# Changing a nanobody against a barstar domain protein

The target is a barstar (barnase inhibitor) domain-containing protein from Alcaligenaceae, possibly just one domain of it.

Target sequence: MTRSGLSPLQKQLQRGGVLDSSAHAPDALADAAREQGLAFFSADCDRARSRSAAMRAIAKAVDFPEFFGGSFDALYDCLCDTVLDQKGGVVLWLEKLHSGDPALKDDAKRIETVCGDVADFAKENGRVFAFAISHAGRHPDPVPGEAQSWSATGGD

Starting nanobody (VHH): QVQLQESGGGLVQAGGSLRLSCAASGRPDESRPWGWFRQAPGKEREFVAAIFGFRHGTNYADSVKGRFTISRDNAKNTVYLQMNSLKPEDTAVYYCAAAEKIKKRSPELYWGQGTQVTVSS

Here is the predicted structure of the unmutated complex.
Amino acid sequence: MTRSGLSPLQKQLQRGGVLDSSAHAPDALADAAREQGLAFFSADCDRARSRSAAMRAIAKAVDFPEFFGGSFDALYDCLCDTVLDQKGGVVLWLEKLHSGDPALKDDAKRIETVCGDVADFAKENGRVFAFAISHAGRHPDPVPGEAQSWSATGGD
Amino acid sequence: QVQLQESGGGLVQAGGSLRLSCAASGRPDESRPWGWFRQAPGKEREFVAAIFGFRHGTNYADSVKGRFTISRDNAKNTVYLQMNSLKPEDTAVYYCAAAEKIKKRSPELYWGQGTQVTVSS
């Protein structure tokens, strides 16, 4: 590590794109982002059991408008707008996104794809977007021994 | 300041269609989010549809999904609401709105004057 050059993490942030969440603590990413003039956001996704709940967690963390609506195209637009409003760009940490839960597996992949597209957009506009996803497994059943009856599949 | 002017309202029979337009003053802004809202007599103004700037991501109220389509023409600084399969409960004054930025939870909105849509049974 040299003071005359960027650390390996700093170089990775400047490149943008996906970061290995197992290699970095969110506090360390926040400190590195601050040192490089990047905004840092952390979305707590641990309690999200559906696409709309995950989208609301991201929207709350980054402060999207209430009419955001939670579509993947709207997620892209709102993140791109956030990147353009930051001097150097954005680092986004998604805490405990339950990618291992069948209810979220496909949505988690689509969220990751959108974030990758935002990173490409940021680079084209002279900004950084870097992101990390702390993946989690299946959610515990909501009621031990009893199935949800009428709305278990009727989420957003 | 952005000034918005709606047009295209009117009287239509149930099952019919209308297309609303909303033109903004000033320079086109490709990143500008737009929305449509409506207010029926004696009711609060309610969200109808929104469209964002980069991928034109859209959001619709459940009551209009599949029947209404929002679109934008950045060159004309205009947003549209295509309303199909109209029902009497769609009767309202329709307002367009534009945000300056979308990074805030409650962005400052610029509003049009409204255009009346009346759907007869």

Residues are numbered sequentially along each chain, without an antibody numbering scheme. Every structure and binding outcome here is predicted by computation, not measured.

The target's site combines a loop carrying P65 and F67 with an acidic helical surface bearing D73, D77, D81, D85 and D117. Among those charges lie Y76, C78, C80 and F121. The nanobody approaches mainly through its CDR2 and CDR3 loops. Each mutant is compared with the parent, the best design up to that point.

## 1. Positions 54, 101 and 104

The binder takes F to T at position 54, K to A at position 101 and K to N at position 104. This mutant ranks worse.

In the parent, F54 of CDR2 lies against target Y76, C80, L84 and F121. In CDR3, K101 forms a salt bridge with target D85, while K104 only grazes the loop. Lost nonpolar surface or lost charge could be responsible, but the mutant cannot be placed reliably and the changes cannot be separated.

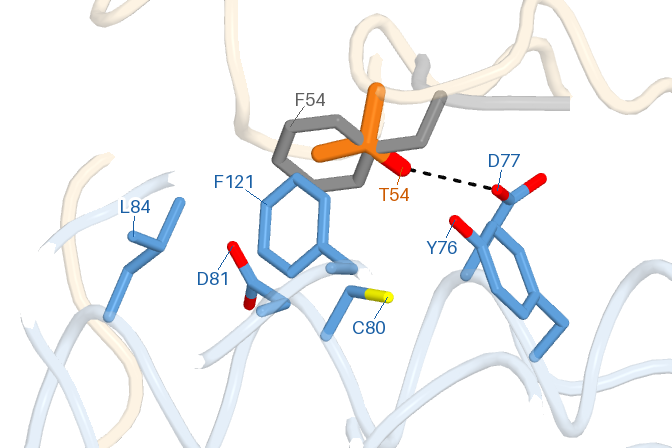
F to T at position 54 near target Y76, C80, L84 and F121, with the old side chain gray, the new one orange and target residues blue. Dashes in these pictures mark polar contacts in a single prediction; the text counts only contacts that most of the models share.

## 2. Positions 58 and 102

With T to L at position 58 and I to T at position 102, predicted affinity decreases.

Binder T58 in CDR2 only brushes target S71, whereas I102 in CDR3 rests against target P65, C78 and D81. Smaller, polar threonine may fill that space poorly, although the mutant's placement is uncertain and L58 could contribute.

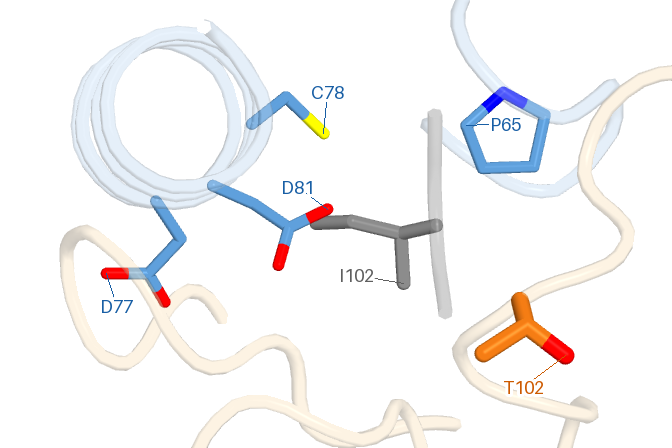
I to T at position 102, overlaid on the parent's pose, near target P65, D77, C78 and D81.

## 3. Position 103

Changing K to H at position 103 is predicted to stabilize the complex.

This CDR3 lysine hardly reaches target D63 and D81. Histidine lies against target D85 and hydrogen-bonds to it, while its backbone bonds to D81. A compact polar ring apparently engages these acids better than a long, flexible chain. The mutant becomes the parent.

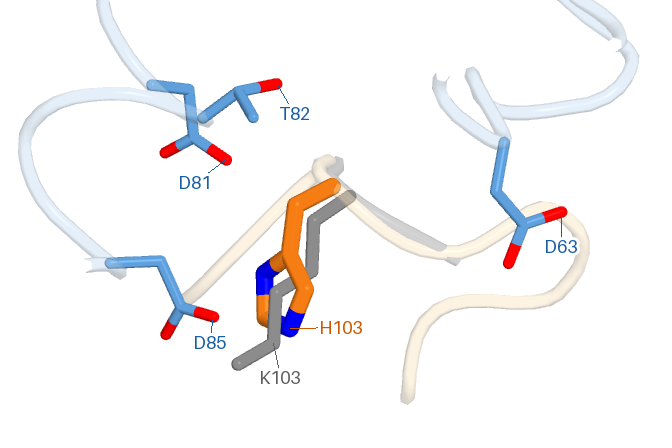
K to H at position 103 near target D63, D81, T82 and D85.

## 4. Position 104

The mutant with K to S at position 104 ranks worse.

Binder K104 skims target D63, F64 and P65, and serine skims only D63. Such faint contacts do little to explain the result. The parent keeps lysine.

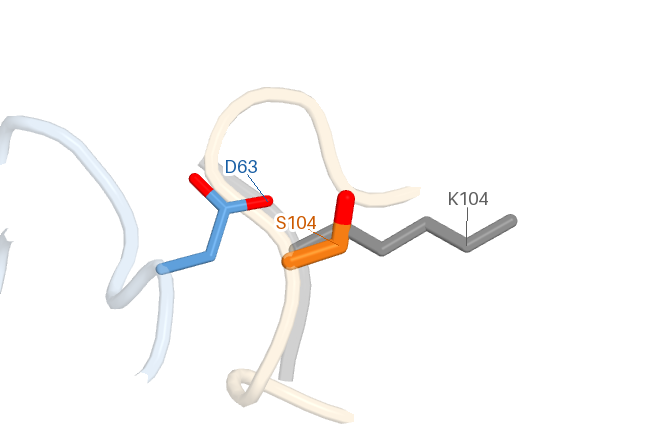
K to S at position 104 beside target D63.

## 5. Positions 52, 59 and 102

Together, F to P at position 52, N to H at position 59 and I to D at position 102 are predicted to destabilize the complex severely.

In the parent's CDR2, F52 nestles among target F67, F68, A74, D77 and C78, and N59 hydrogen-bonds to the backbone of F67. Proline removes the aromatic ring, histidine alters the bonding geometry, and aspartate at 102 brings negative charge toward target D81. Any of these could explain why no dependable pose emerges.

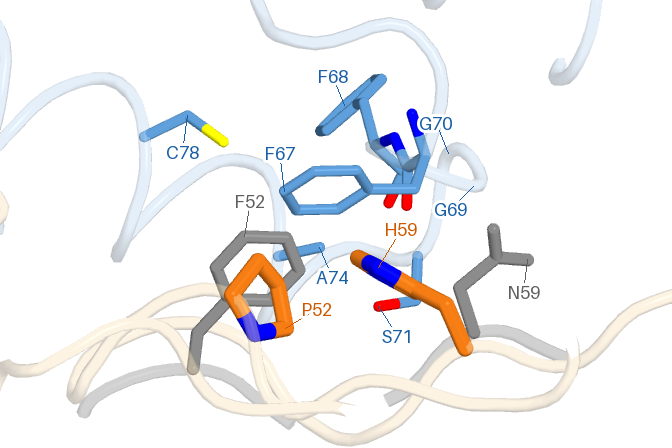
F to P at position 52 and N to H at position 59, overlaid on the parent's pose, near target F67, F68, G69, A74 and C78.

## 6. Position 54

Predicted affinity increases with F to L at position 54.

Leucine keeps the contacts with target Y76, D77, C80 and F121 but gives up D81 and L84. Backbone hydrogen bonds to D77 rearrange: binder L54 retains its bond, G53 gains one, and H56 and G57 lose theirs. Binder H103 also adds a bond to D81. A smaller nonpolar side chain may let CDR2 settle more comfortably, and L54 is carried forward.

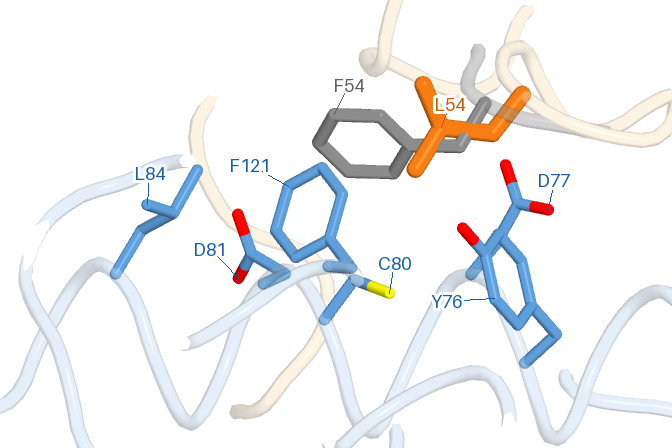
F to L at position 54 near target Y76, D77, C80, D81, L84 and F121.

## 7. Position 105

Next comes R to W at position 105, which ranks far worse.

This CDR3 arginine forms a salt bridge with target E66 and backbone hydrogen bonds with D63 and E66. Tryptophan makes no lasting contact, and binder K104 and P107 also let go of the target loop. Arginine probably helps hold this stretch in place, and new contacts with target F67 from binder A50 and N59 do not compensate.

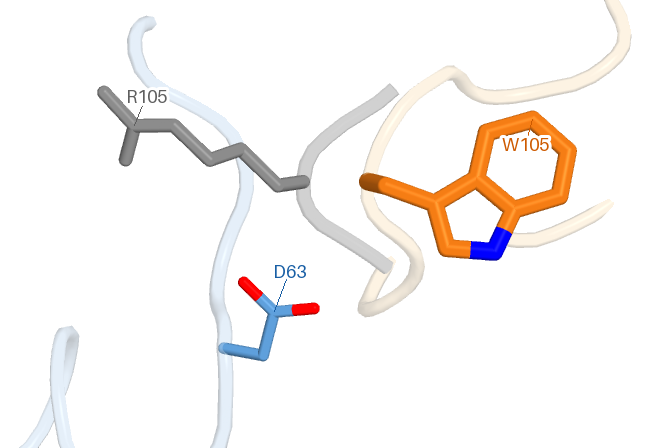
R to W at position 105 near target D63, with the parent overlaid on the mutant's pose.

## 8. Position 101

Changing K to S at position 101 is predicted to destabilize the complex.

The binder loses its salt bridge to target D85, and the short serine only grazes D81. In this parent, the charge pair appears useful, so lysine stays.

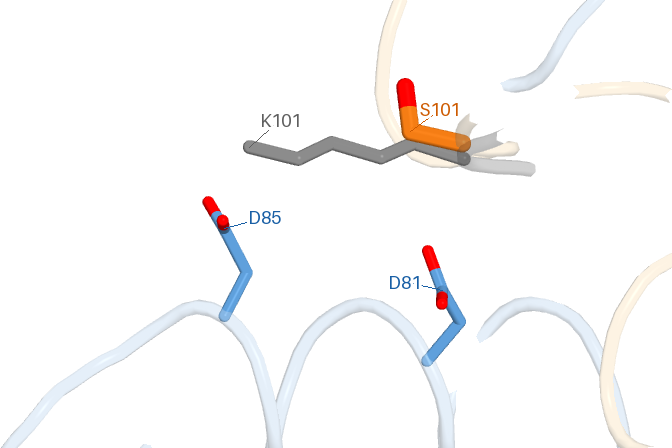
K to S at position 101 near target D81 and D85.

## 9. Position 59

With N to F at position 59, predicted affinity decreases sharply.

Binder N59 bonds to the backbone of target F67 and lies against G69. Phenylalanine cannot make that side-chain hydrogen bond and needs more room. Either could matter, though the mutant has no trustworthy pose to inspect.

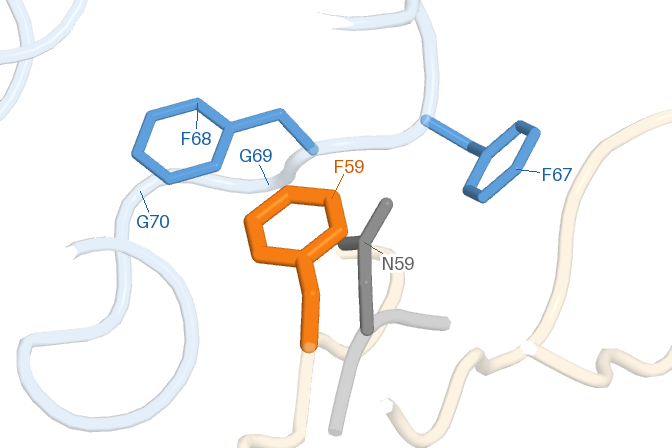
N to F at position 59 near target F67, F68, G69 and G70.

## 10. Positions 52 and 53

Pairing F to W at position 52 with G to D at position 53 gives a mutant that ranks far worse.

Tryptophan may crowd the space between target F67 and C78. Aspartate adds negative charge where binder G53 bonds to target D77 through its backbone. The binder's placement becomes uncertain, and neither change can be singled out.

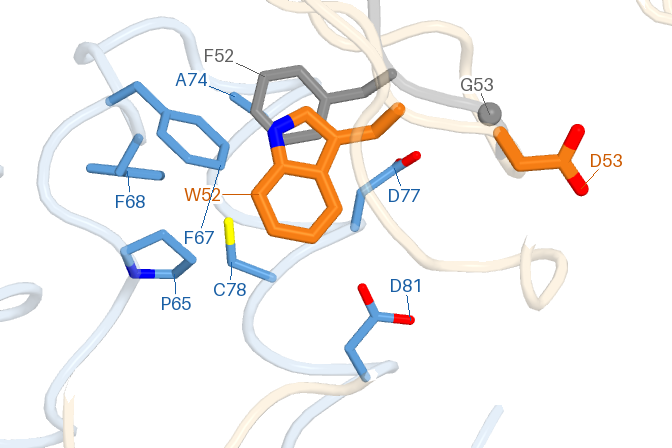
F to W at position 52 and G to D at position 53 near target F67, F68, A74, D77, C78 and D81.

## 11. Positions 55, 57 and 105

This mutant combines R to N at position 55, G to F at position 57 and R to Y at position 105. It is predicted to destabilize the complex greatly.

The binder gives up the arginines that pair with target D117 and E66. It also gains a bulky ring where G57 of CDR2 passes close to target S71, D73 and A74. Lost charge and crowding are both plausible, but no reliable pose is available to distinguish them.

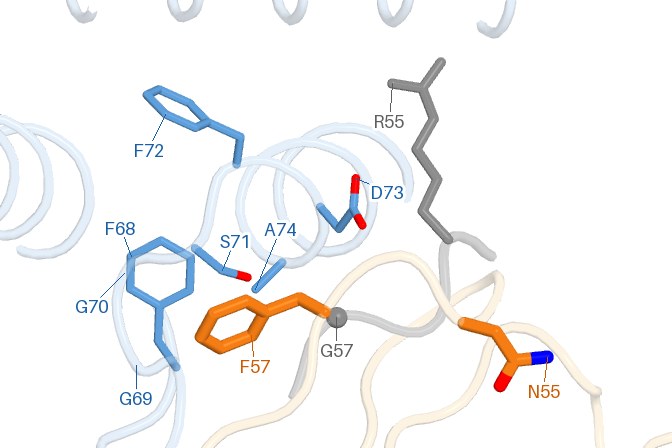
R to N at position 55 and G to F at position 57, overlaid on the parent's pose, near target S71, F72, D73 and A74.

## 12. Position 105

Predicted affinity decreases with R to P at position 105.

Proline lacks both the charge and the backbone NH of arginine. The bonds to target E66 disappear, leaving a glancing contact with D63, and the salt bridge from binder K101 to target D85 goes too. As with tryptophan, losing arginine seems to disturb other parts of CDR3.

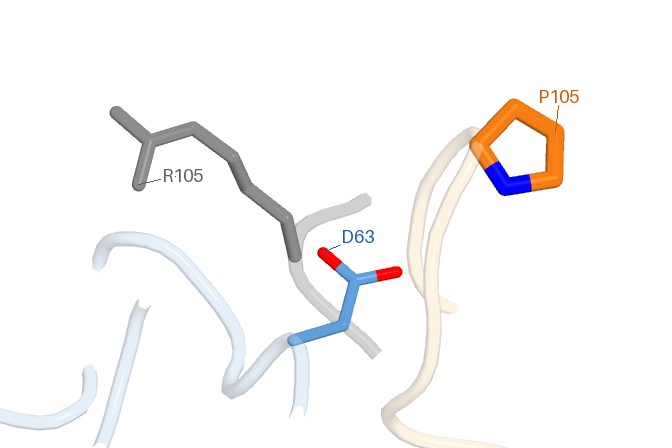
R to P at position 105 near target D63, with the parent overlaid on the mutant's pose.

## 13. Position 104

The change K to S at position 104 returns, now in a parent carrying L54, and ranks about the same.

Both residues make a backbone hydrogen bond with target D63, which needs no particular side chain. Elsewhere, binder R32 gains a salt bridge to target D81 as H103 loses a hydrogen bond to it. The parent is retained.

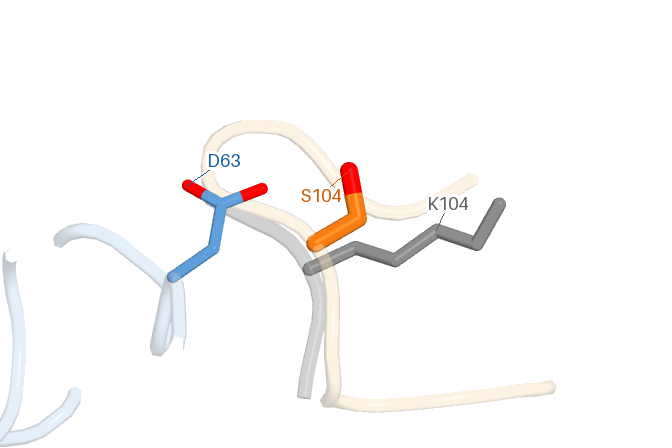
K to S at position 104 beside target D63.

## 14. Position 52

The mutant with F to L at position 52 ranks far worse.

It yields no convincing pose, although leucine is also nonpolar. Binder F52 spans target F67 and F68 on the loop and A74, D77 and C78 on the helical surface. Taken with the proline and tryptophan mutants, this suggests that the site favors phenylalanine's particular size and flat shape.

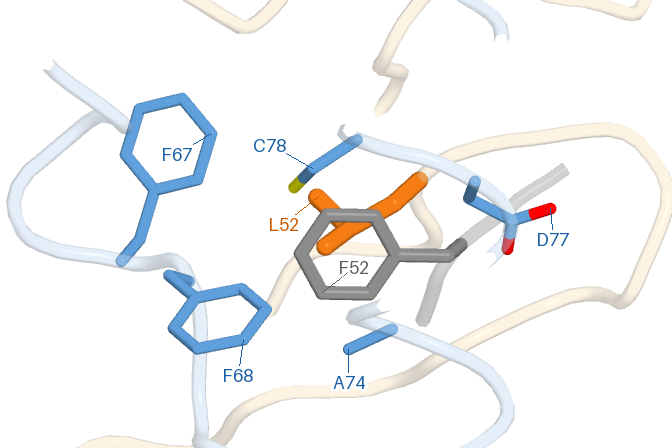
F to L at position 52 near target F67, F68, A74, D77 and C78.

## 15. Positions 102 and 108

Combining I to L at position 102 with E to F at position 108 is predicted to stabilize the complex.

Binder L102 keeps target C78 and D81, trading contact with D77 for P65 and F67. Farther along CDR3, E108 had no persistent partner, whereas F108 meets target F67, as binder A50 now does. Better burial of F67 may outweigh the loss of backbone bonds to target D63. Both changes enter the parent, their separate contributions unknown.

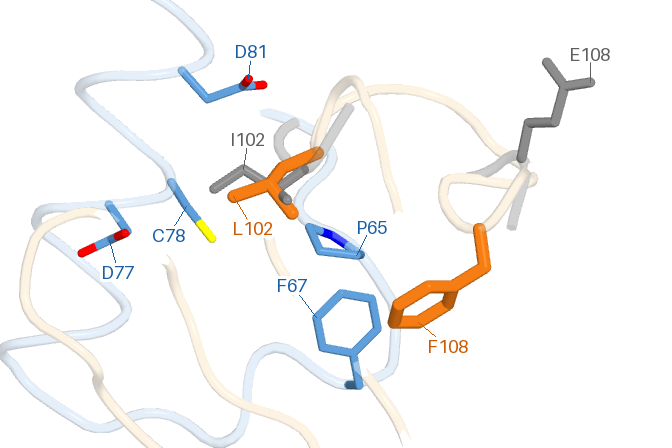
I to L at position 102 and E to F at position 108 near target P65, F67, D77, C78 and D81.

## 16. Position 104

In this new parent, K to S at position 104 ranks better.

Neither residue holds a contact with the target, so the effect is presumably indirect. In CDR1, R32 gains a salt bridge to target D81 and P33 meets F67, while binder L102 and H103 lose some interactions. These shifts do not clearly explain the gain. S104 is kept, and its differing outcomes suggest that the surrounding sequence matters.

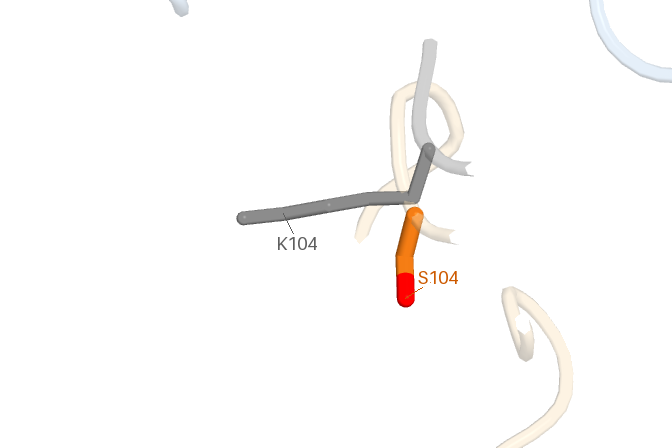
K to S at position 104, with no target residue close enough to be drawn.

## 17. Positions 31, 33 and 101

With S to V at position 31, P to A at position 33 and K to S at position 101, predicted affinity increases.

In CDR1, V31 loses serine's faint contact with target D77, and A33 still touches F67. Binder S101 gives up the salt bridge to D85, while L102 regains its contact with F67 and its backbone bond to D81. That recovery may offset the lost charge pair. All three changes are kept, but none can take the credit, and S101 alone ranked worse in an earlier parent.

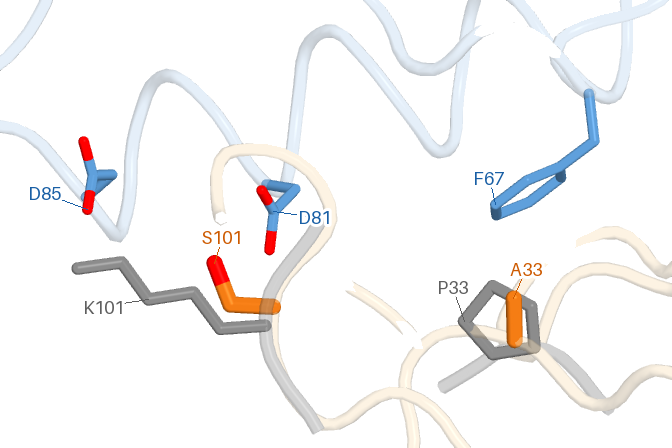
P to A at position 33 and K to S at position 101 near target F67, D81 and D85.

## 18. Position 55

Changing R to N at position 55 is predicted to destabilize the complex substantially.

Asparagine preserves the contacts with target D73 and Y76 and the backbone bond to D77, and adds a hydrogen bond to D73. Being short and neutral, however, it cannot form the salt bridge with D117. That loss is the likeliest cause, and the parent keeps R55.

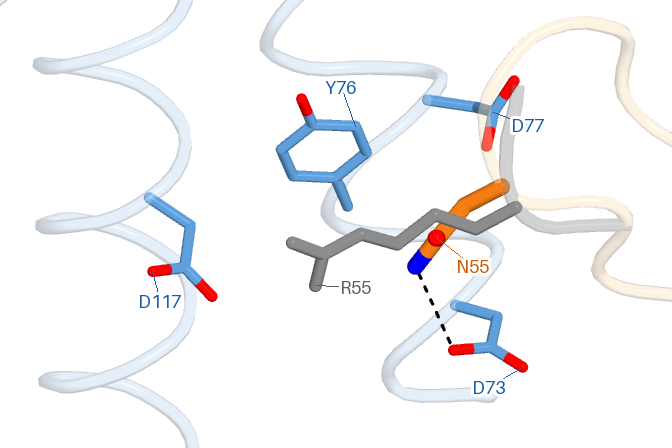
R to N at position 55 near target D73, Y76, D77 and D117.

## The resulting design and what the target wants

The best design is mutant 17, which ranks far better than the start and has a confidently predicted interface. It carries V31, A33, L54, S101, L102, H103, S104 and F108.

Final sequence: QVQLQESGGGLVQAGGSLRLSCAASGRPDEVRAWGWFRQAPGKEREFVAAIFGLRHGTNYADSVKGRFTISRDNAKNTVYLQMNSLKPEDTAVYYCAAAESLHSRSPFLYWGQGTQVTVSS

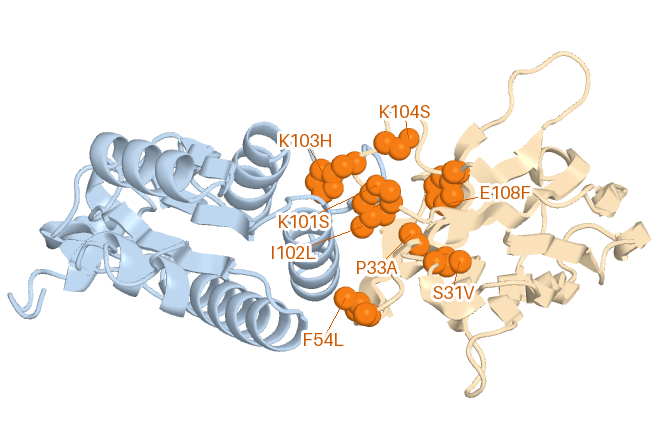
The whole final complex, with the target pale blue, the binder pale orange and side chains that differ from the start as orange spheres.

The predictions favor a nonpolar enclosure around target F67, built from binder A33, F47, A50, F52, L102, P107 and F108. They also favor a precise fit in CDR2: phenylalanine at 52, leucine at 54 against target Y76, C80 and F121, and asparagine at 59 to bond with the loop's backbone.

The target's acids call for well-placed partners. Backbone groups at binder positions 53 to 55 hold D77, arginine at 55 reaches D117, and R32, H103 and the backbone of L102 engage D81. Positive charge is not needed everywhere, since the best design has serine at 101 and 104, though neither change helps in every parent.

The predictions argue most clearly against replacing binder F52, R55 or N59. Both single changes to R105 also rank worse, although it is not among the final design's main contacts. More tentatively, because these changes came only in combinations, they disfavor threonine at 54 or 102, a bulky ring at 57, and aspartate at 53 or 102, facing an already acidic surface.